Changing a minibinder against a MerR regulator, one residue at a time

The target was a DNA-binding MerR transcriptional regulator from Actinomycetes, possibly a single domain of it: MAWSTRELAELAGTTVNTVRYYHRVGLLEEPGRRSNGYKEYGPQELARLVRIRRLVELGVPLARIGSDGAVLPETLRQVDADLAADIERLNRARTGIAAILRGSAGLEGVCPESHPGPGAPRQPFSKPIGAGG

The starting design was a minibinder of 74 residues: SLSFEEYKRILERLIRQADSPRMREAFTYALEFVESIKDSEEGERLLIALIEFMKDYVRRERRRRRRRRGRRRQ

Computed backbone of the complex, before any changes:
């Protein structure tokens, strides 16, 4: 079973440029080539690419992923600690929103049915608090 | 913790749930590779990664099908 670079990227839910970058930094071994000179990827490259992609999605820095795909337990514990800190920050934001909503509900009997005032800004924040880990 | 064979059965079930014949075939071959190195730390790491990928893939597929069938929620 063999795939082109584009096919491999599609199967793993990533891009051709990402696959090429992983070759350059040694995270993905160079595959064999077809008679026409094009790279020929197989199931082992797919499995390895899927793993690398998963680690990156969890927040593991590429520099901390070994050439064999290994990651030190210390690195994983640090990533987990970073995620726990992010969760705590996001939970505080939710608590703040809940308090605002309770205050609004408590004032409901004072205001008649309200529209947002003319000209009131309605722009949401451009990104969530804590995004970009 | 689960044995290799228990994890293998989980992945096989997820592969069967995928609608795409191309995805089913590709991940069947990936599982065969991982099985050939099952006595290694790499084999275990790769098997778990394939499982997690396929869980997310099947979940996204099901959401797309539901949106196509029952679309219309404002």
């Amino acid at each position: 079973m063999a795939w082109s670079t584009r096919e491999l990227a599609e199967l793993a839910g990533t891009t051709v440029n990402t696959v090429r970058y992983y070759h350059r930094v040694g995270l993905l071994e160079e595959p064999g080539r077809r008679s026409n000179g094009y790279k020929e990827y197989g199931p082992q490259e797919l499995a390895r690419l899927v793993r690398i992609r998963r680690l990156v999605e969890l927040g593991v820095p590429l520099a901390r992923i070994g050439s064999d795909g290994a990651v030190l337990p210390e690195t994983l514990r640090q990533v987990d600690a970073d995620l726990a800190a992010d969760i705590e920050r996001l939970n505080r934001a939710r608590t703040g929103i809940a308090a605002i909503l309770r205050g609004s509900a408590g004032l409901e009997g004072v205001c008649p049915e309200s529209h947002p005032g003319p000209g009131a800004p309605r722009q949401p924040f451009s990104k969530p608090i804590g995004a970009g880990g | 913790s689960l044995s290799f064979e228990e994890y293998k059965r989980i992945l096989e079930r997820l592969i069967r749930q995928a609608d795409s014949p191309r995805m089913r075939e590709a991940f069947t071959y990936a599982l065969e590779f991982v099985e050939s190195i099952k006595d290694s730390e790499e084999g275990e790491r790769l098997l778990i990664a394939l499982i997690e990928f396929m869980k997310d893939y099947v979940r996204r597929e099901r959401r797309r099908r539901r949106r196509r069938r029952g679309r219309r929620r404002q």

The site on the target was mostly helical. It had a nonpolar patch formed by Trp3, Leu11, Ala12, Leu46, Ala47 and Val50, along with the charged residues Glu10, Arg48, Arg51 and Arg54. The binder faced it with its second and third helices. Each design made one change to the running best, which at first was the starting sequence. All structures and shifts in binding described here came from computation, and none from measurement.

1. E25D shortened a glutamate in the binder's second helix that lay against the target's Met1. When it was introduced, the predicted complex was about as tight as before, and the change was not kept. Asp25 only grazed Met1, which suggests that close contact there contributed little.

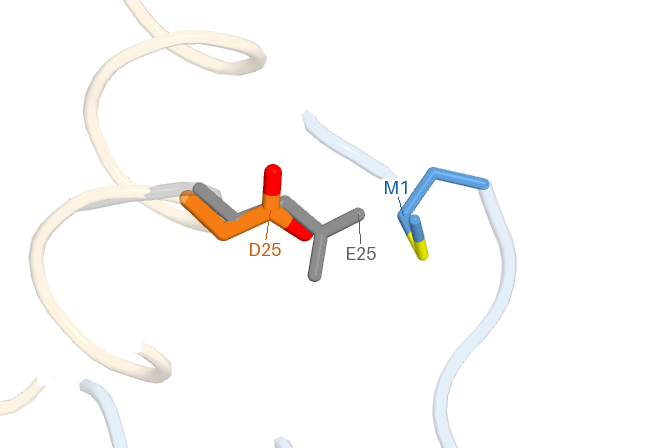
E25D beside the target's Met1, with the old side chain in gray, the new one in orange and the target residue in blue. Throughout, dashed lines are the polar contacts of just the one model drawn; a bond that most other predictions lack is treated as absent in the text.

2. L50Q put a polar amide in place of a third-helix leucine that rested on the target's Ala47 and Val50. What it did to predicted binding was weaken it greatly. The binder could not be placed reliably, so its new contacts were unknown, but burying an amide against side chains that offer no hydrogen bonds is generally costly.

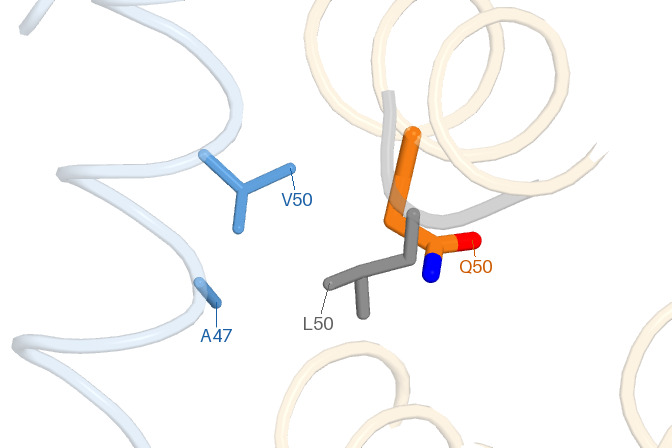
L50Q overlaid on the earlier design's pose, with the target's Ala47 and Val50.

3. R22Y replaced a second-helix arginine that formed a salt bridge with the target's Glu10 and leaned on its Leu11. The change left the binder's modelled hold far looser than that of the running best. No dependable bound structure emerged. Tyrosine has no positive charge to offer Glu10, and its rigid ring may have fitted less well than the flexible arginine.

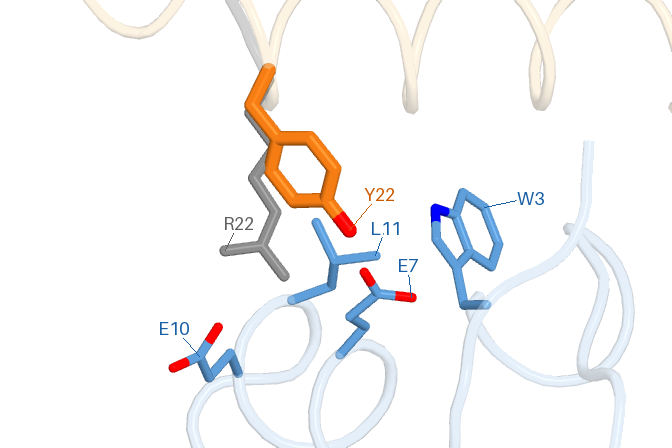
R22Y with the target's Trp3, Glu7, Glu10 and Leu11.

4. A30G removed a second-helix methyl group that only brushed the target's Pro43 and Leu46. Compared with the running best, it produced much looser computed binding. The binder's placement became uncertain, and such light contacts hardly explain the loss. Glycine favors helices much less than alanine does, so the binder's own structure may have suffered.

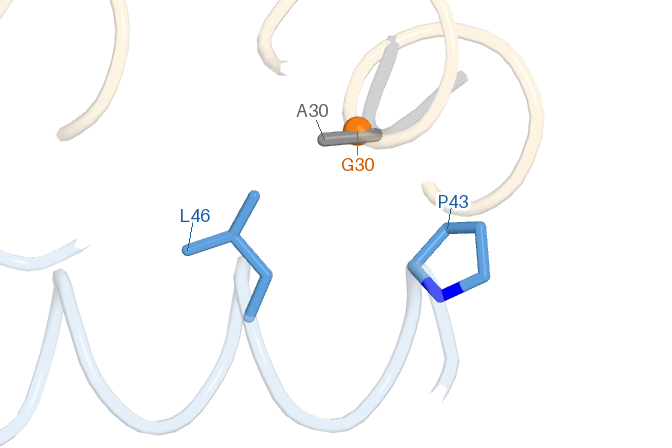
A30G overlaid on the earlier pose, with the target's Pro43 and Leu46.

5. F53A removed a third-helix aromatic ring that sat against the target's Ala12 and Val50. The predicted affinity trailed that of the running best. There was no trustworthy structure to inspect, but alanine was probably too short to cover the surface that the ring had reached.

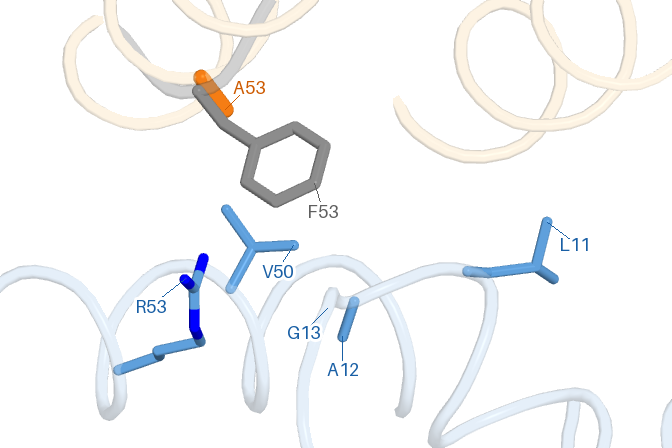
F53A overlaid on the earlier pose, with target residues including Leu11, Ala12 and Val50.

6. R22S put a small polar residue in place of the binder arginine that met the target's Glu10 and Leu11. With serine introduced, the modelled complex was far weaker, and its geometry was unresolved. Serine presumably supplied neither the charge to pair with Glu10 nor the length to lie along Leu11.

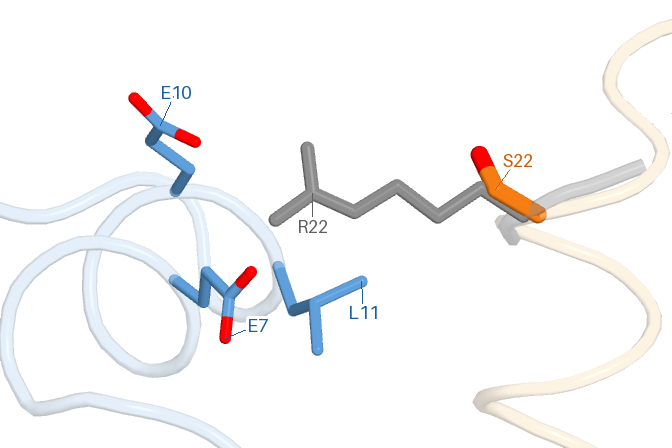
R22S overlaid on the earlier pose, with the target's Glu7, Glu10 and Leu11.

7. L50W exchanged the binder leucine facing the target's Ala47 and Val50 for tryptophan. Its predicted effect was to weaken binding sharply, and no clear binding arrangement was found. Tryptophan is largely nonpolar, so the likelier difficulty was fitting its broad rings between closely packed helices.

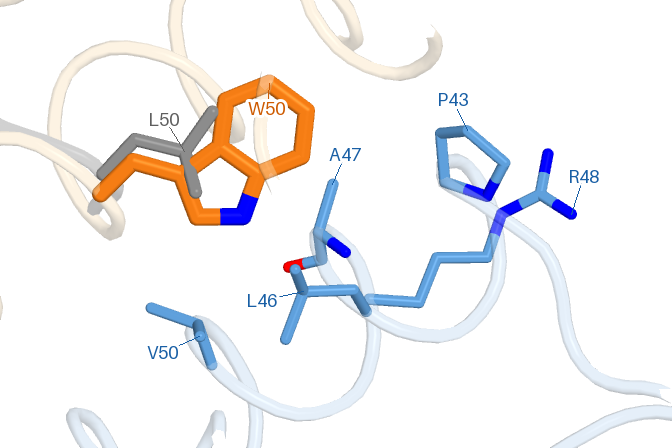
L50W overlaid on the earlier pose, with target residues including Leu46, Ala47 and Val50.

8. E42V replaced a third-helix glutamate that formed a salt bridge with the target's Arg48. It left the computed hold on the target much looser. The new contacts could not be established, but valine cannot pair with arginine, and losing that attraction was a plausible cause. Its modest preference for helices may have added to the cost.

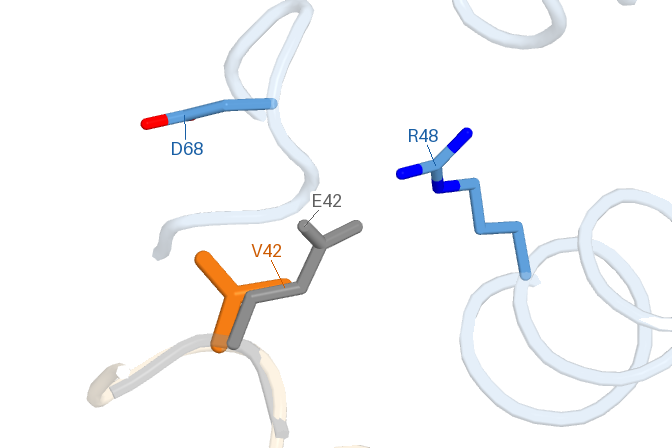
E42V overlaid on the earlier pose, with the target's Arg48 and Asp68.

9. M23I put a branched side chain in place of a second-helix methionine that lay on the target's Leu11. Compared with the running best, it produced far tighter predicted binding, and this design became the running best, carrying Ile23 forward. Ile23 made only faint contact with Leu11, so the contacts did not explain the gain. A shorter, less flexible side chain may have helped the helix settle against the target.

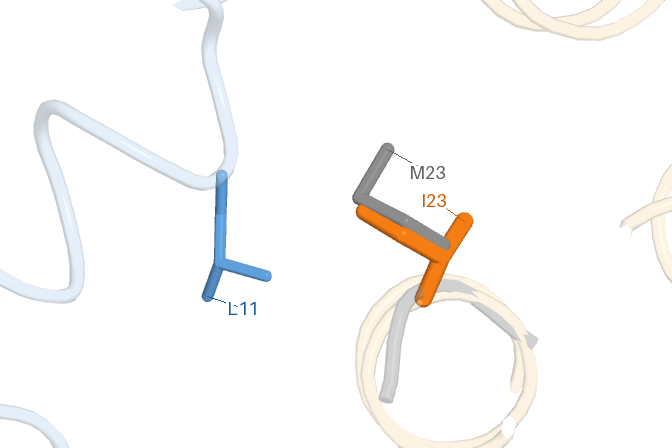
M23I beside the target's Leu11.

10. A26G removed a second-helix methyl group nestled against the target's Trp3 and Leu11. The expected affinity fell far below that of the running best. Gly26 merely skimmed the target's Trp3 and Leu46 and no longer met Leu11. The change probably left a gap in the nonpolar packing and may also have loosened the helix.

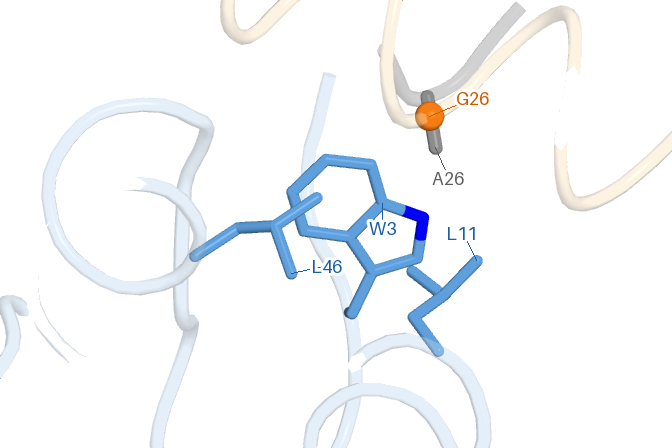
A26G with the target's Trp3, Leu11 and Leu46.

11. E42R reversed the charge of the binder glutamate paired with the target's Arg48. When it was introduced, the predicted complex was much weaker and had no well-defined arrangement. As with valine, the salt bridge was no longer possible, and a positive charge facing Arg48 may have added repulsion.

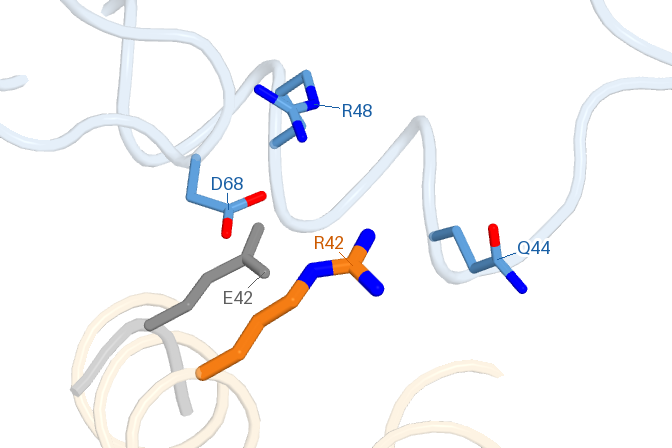
E42R with the target's Gln44, Arg48 and Asp68.

12. L50Y placed tyrosine where the binder's leucine contacted the target's Ala47 and Val50. What this did to modelled binding was weaken it severely. The binder's position remained in doubt. Tyrosine brings both a bulky ring and a polar group, so it may have combined the drawbacks suspected for tryptophan and glutamine.

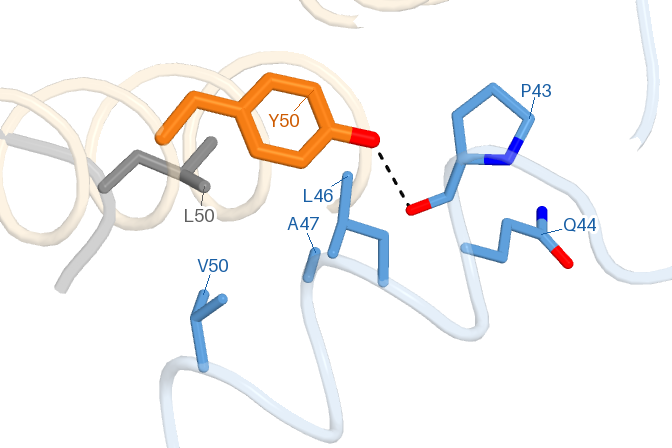
L50Y with target residues including Pro43, Ala47 and Val50.

13. R22D substituted a short acidic residue for the binder arginine that paired with the target's Glu10 and touched Leu11. It left the predicted hold far looser than that of the running best. No reliable contacts could be read, but aspartate would be expected to repel Glu10 and to cover less of Leu11.

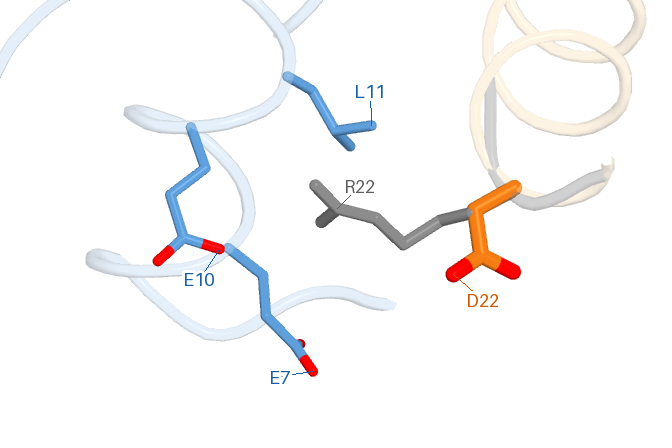
R22D overlaid on the earlier pose, with the target's Glu7, Glu10 and Leu11.

14. R22Y was tried again, now next to Ile23, replacing the arginine that contacted the target's Glu10 and Leu11. In this binder too it produced much looser computed binding, without a settled structure. The neighboring isoleucine apparently did not make up for whatever was lost with the arginine.

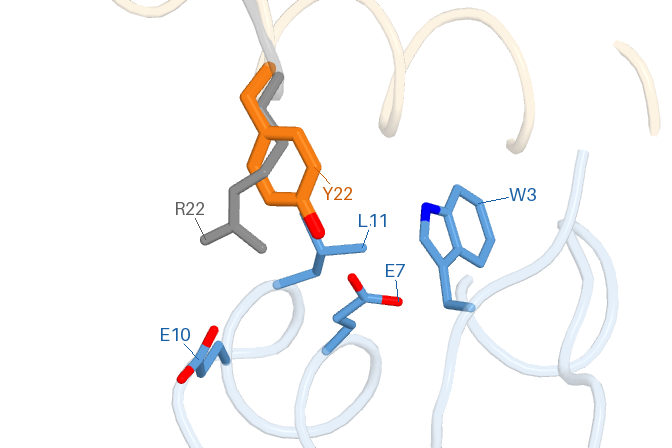
R22Y overlaid on the earlier pose, with the target's Trp3, Glu7, Glu10 and Leu11.

15. R22W put the largest aromatic side chain in place of the same arginine, beside the target's Glu10 and Leu11. Its predicted affinity lagged far behind that of the running best, and the mode of binding was unclear. Small, acidic and aromatic replacements had all fared badly, suggesting a need for arginine's positive charge, its flexible reach, or both.

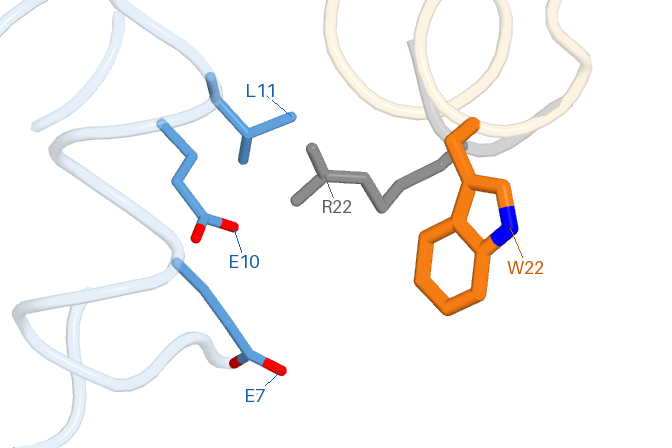
R22W overlaid on the earlier pose, with the target's Glu7, Glu10 and Leu11.

16. L50M exchanged the binder leucine on the target's Ala47 and Val50 for an unbranched nonpolar residue of similar size. With methionine in place, the modelled complex was far weaker. Met50 still rested on Ala47 but lost Val50. Taken with the other changes here, this suggested that leucine's compact, branched shape mattered as well as its nonpolar character.

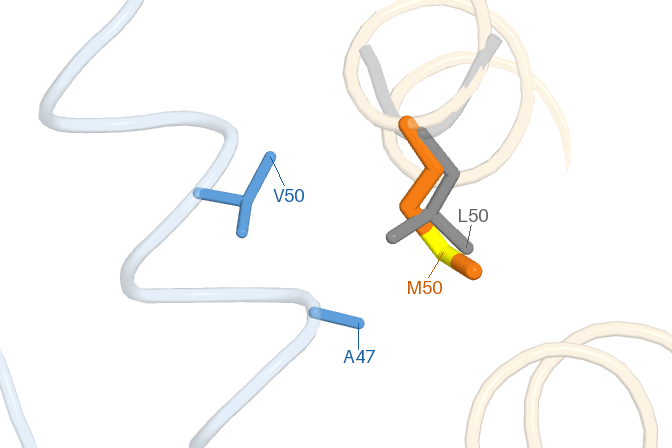
L50M with the target's Ala47 and Val50.

17. E42L put leucine in place of the binder glutamate that bridged to the target's Arg48. Its computed effect was a steep loss of binding, with no dependable placement on the target. Leucine suits helices well, so the missing negative charge was the simplest explanation shared by the valine, arginine and leucine designs.

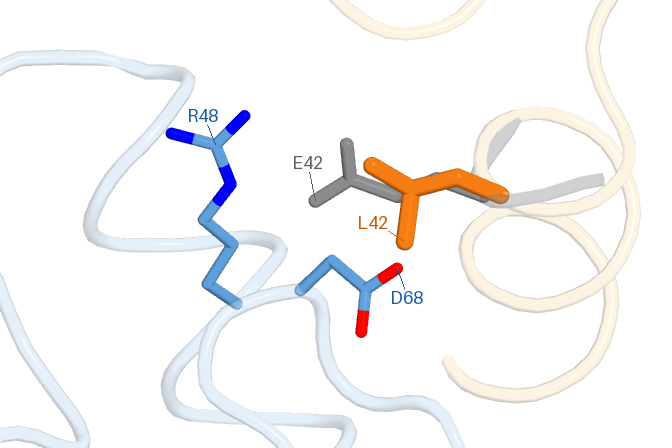
E42L overlaid on the earlier pose, with the target's Arg48 and Asp68.

18. F53H replaced the binder phenylalanine on the target's Ala12 and Val50 with a smaller, more polar ring. The predicted affinity exceeded that of the running best, and the change was kept. His53 retained both contacts, while elsewhere the binder's Phe33 lost a contact it had made with the target's Pro43 in the running best. These contacts did not account for the gain. Histidine may have preserved the packing that alanine could not, while better suiting a spot near the target's polar Arg53 and Arg54.

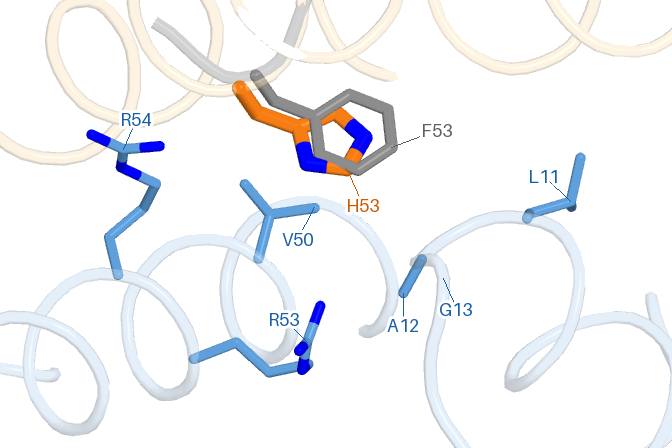
F53H with target residues including Ala12, Val50, Arg53 and Arg54.

The best design overall carried M23I and F53H and was predicted to bind far better than the start: SLSFEEYKRILERLIRQADSPRIREAFTYALEFVESIKDSEEGERLLIALIEHMKDYVRRERRRRRRRRGRRRQ

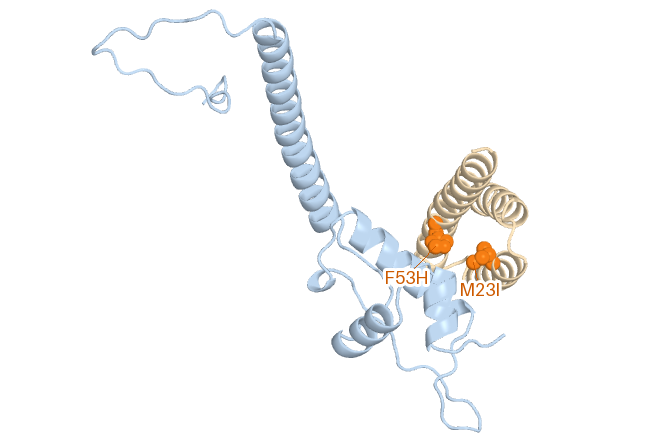
The whole final complex, with the target in pale blue, the binder in pale orange and the side chains changed by M23I and F53H as orange spheres.

For this target, the predictions favored a closely fitted nonpolar center. In the final complex, which was modelled with confidence, the binder's Ile23, Ala26, Phe27 and Leu50 covered the target's Trp3, Leu11, Leu46, Ala47 and Val50. Binder position 50 did best with leucine, ahead of polar, aromatic and unbranched alternatives. Isoleucine was favored over methionine at 23, and a ring over alanine at 53, with histidine ahead of phenylalanine. Position 25 accepted either acidic residue, and Phe27 was never varied.

Around that center, the predictions favored the binder's Glu42 opposite the target's Arg48, and arginine at binder position 22. In the final complex Arg22 lay on Leu11 without its earlier salt bridge to Glu10, so its value may not have rested on that pairing alone. The binder's Asp56 formed a salt bridge with the target's Arg54 while sitting near the like-charged Glu57, though its contribution was untested. The changes to avoid, as far as the predictions went, were glycine at 26 or 30, a nonpolar or positive residue at 42, a small, acidic or aromatic residue at 22, and any of the tested departures from leucine at 50.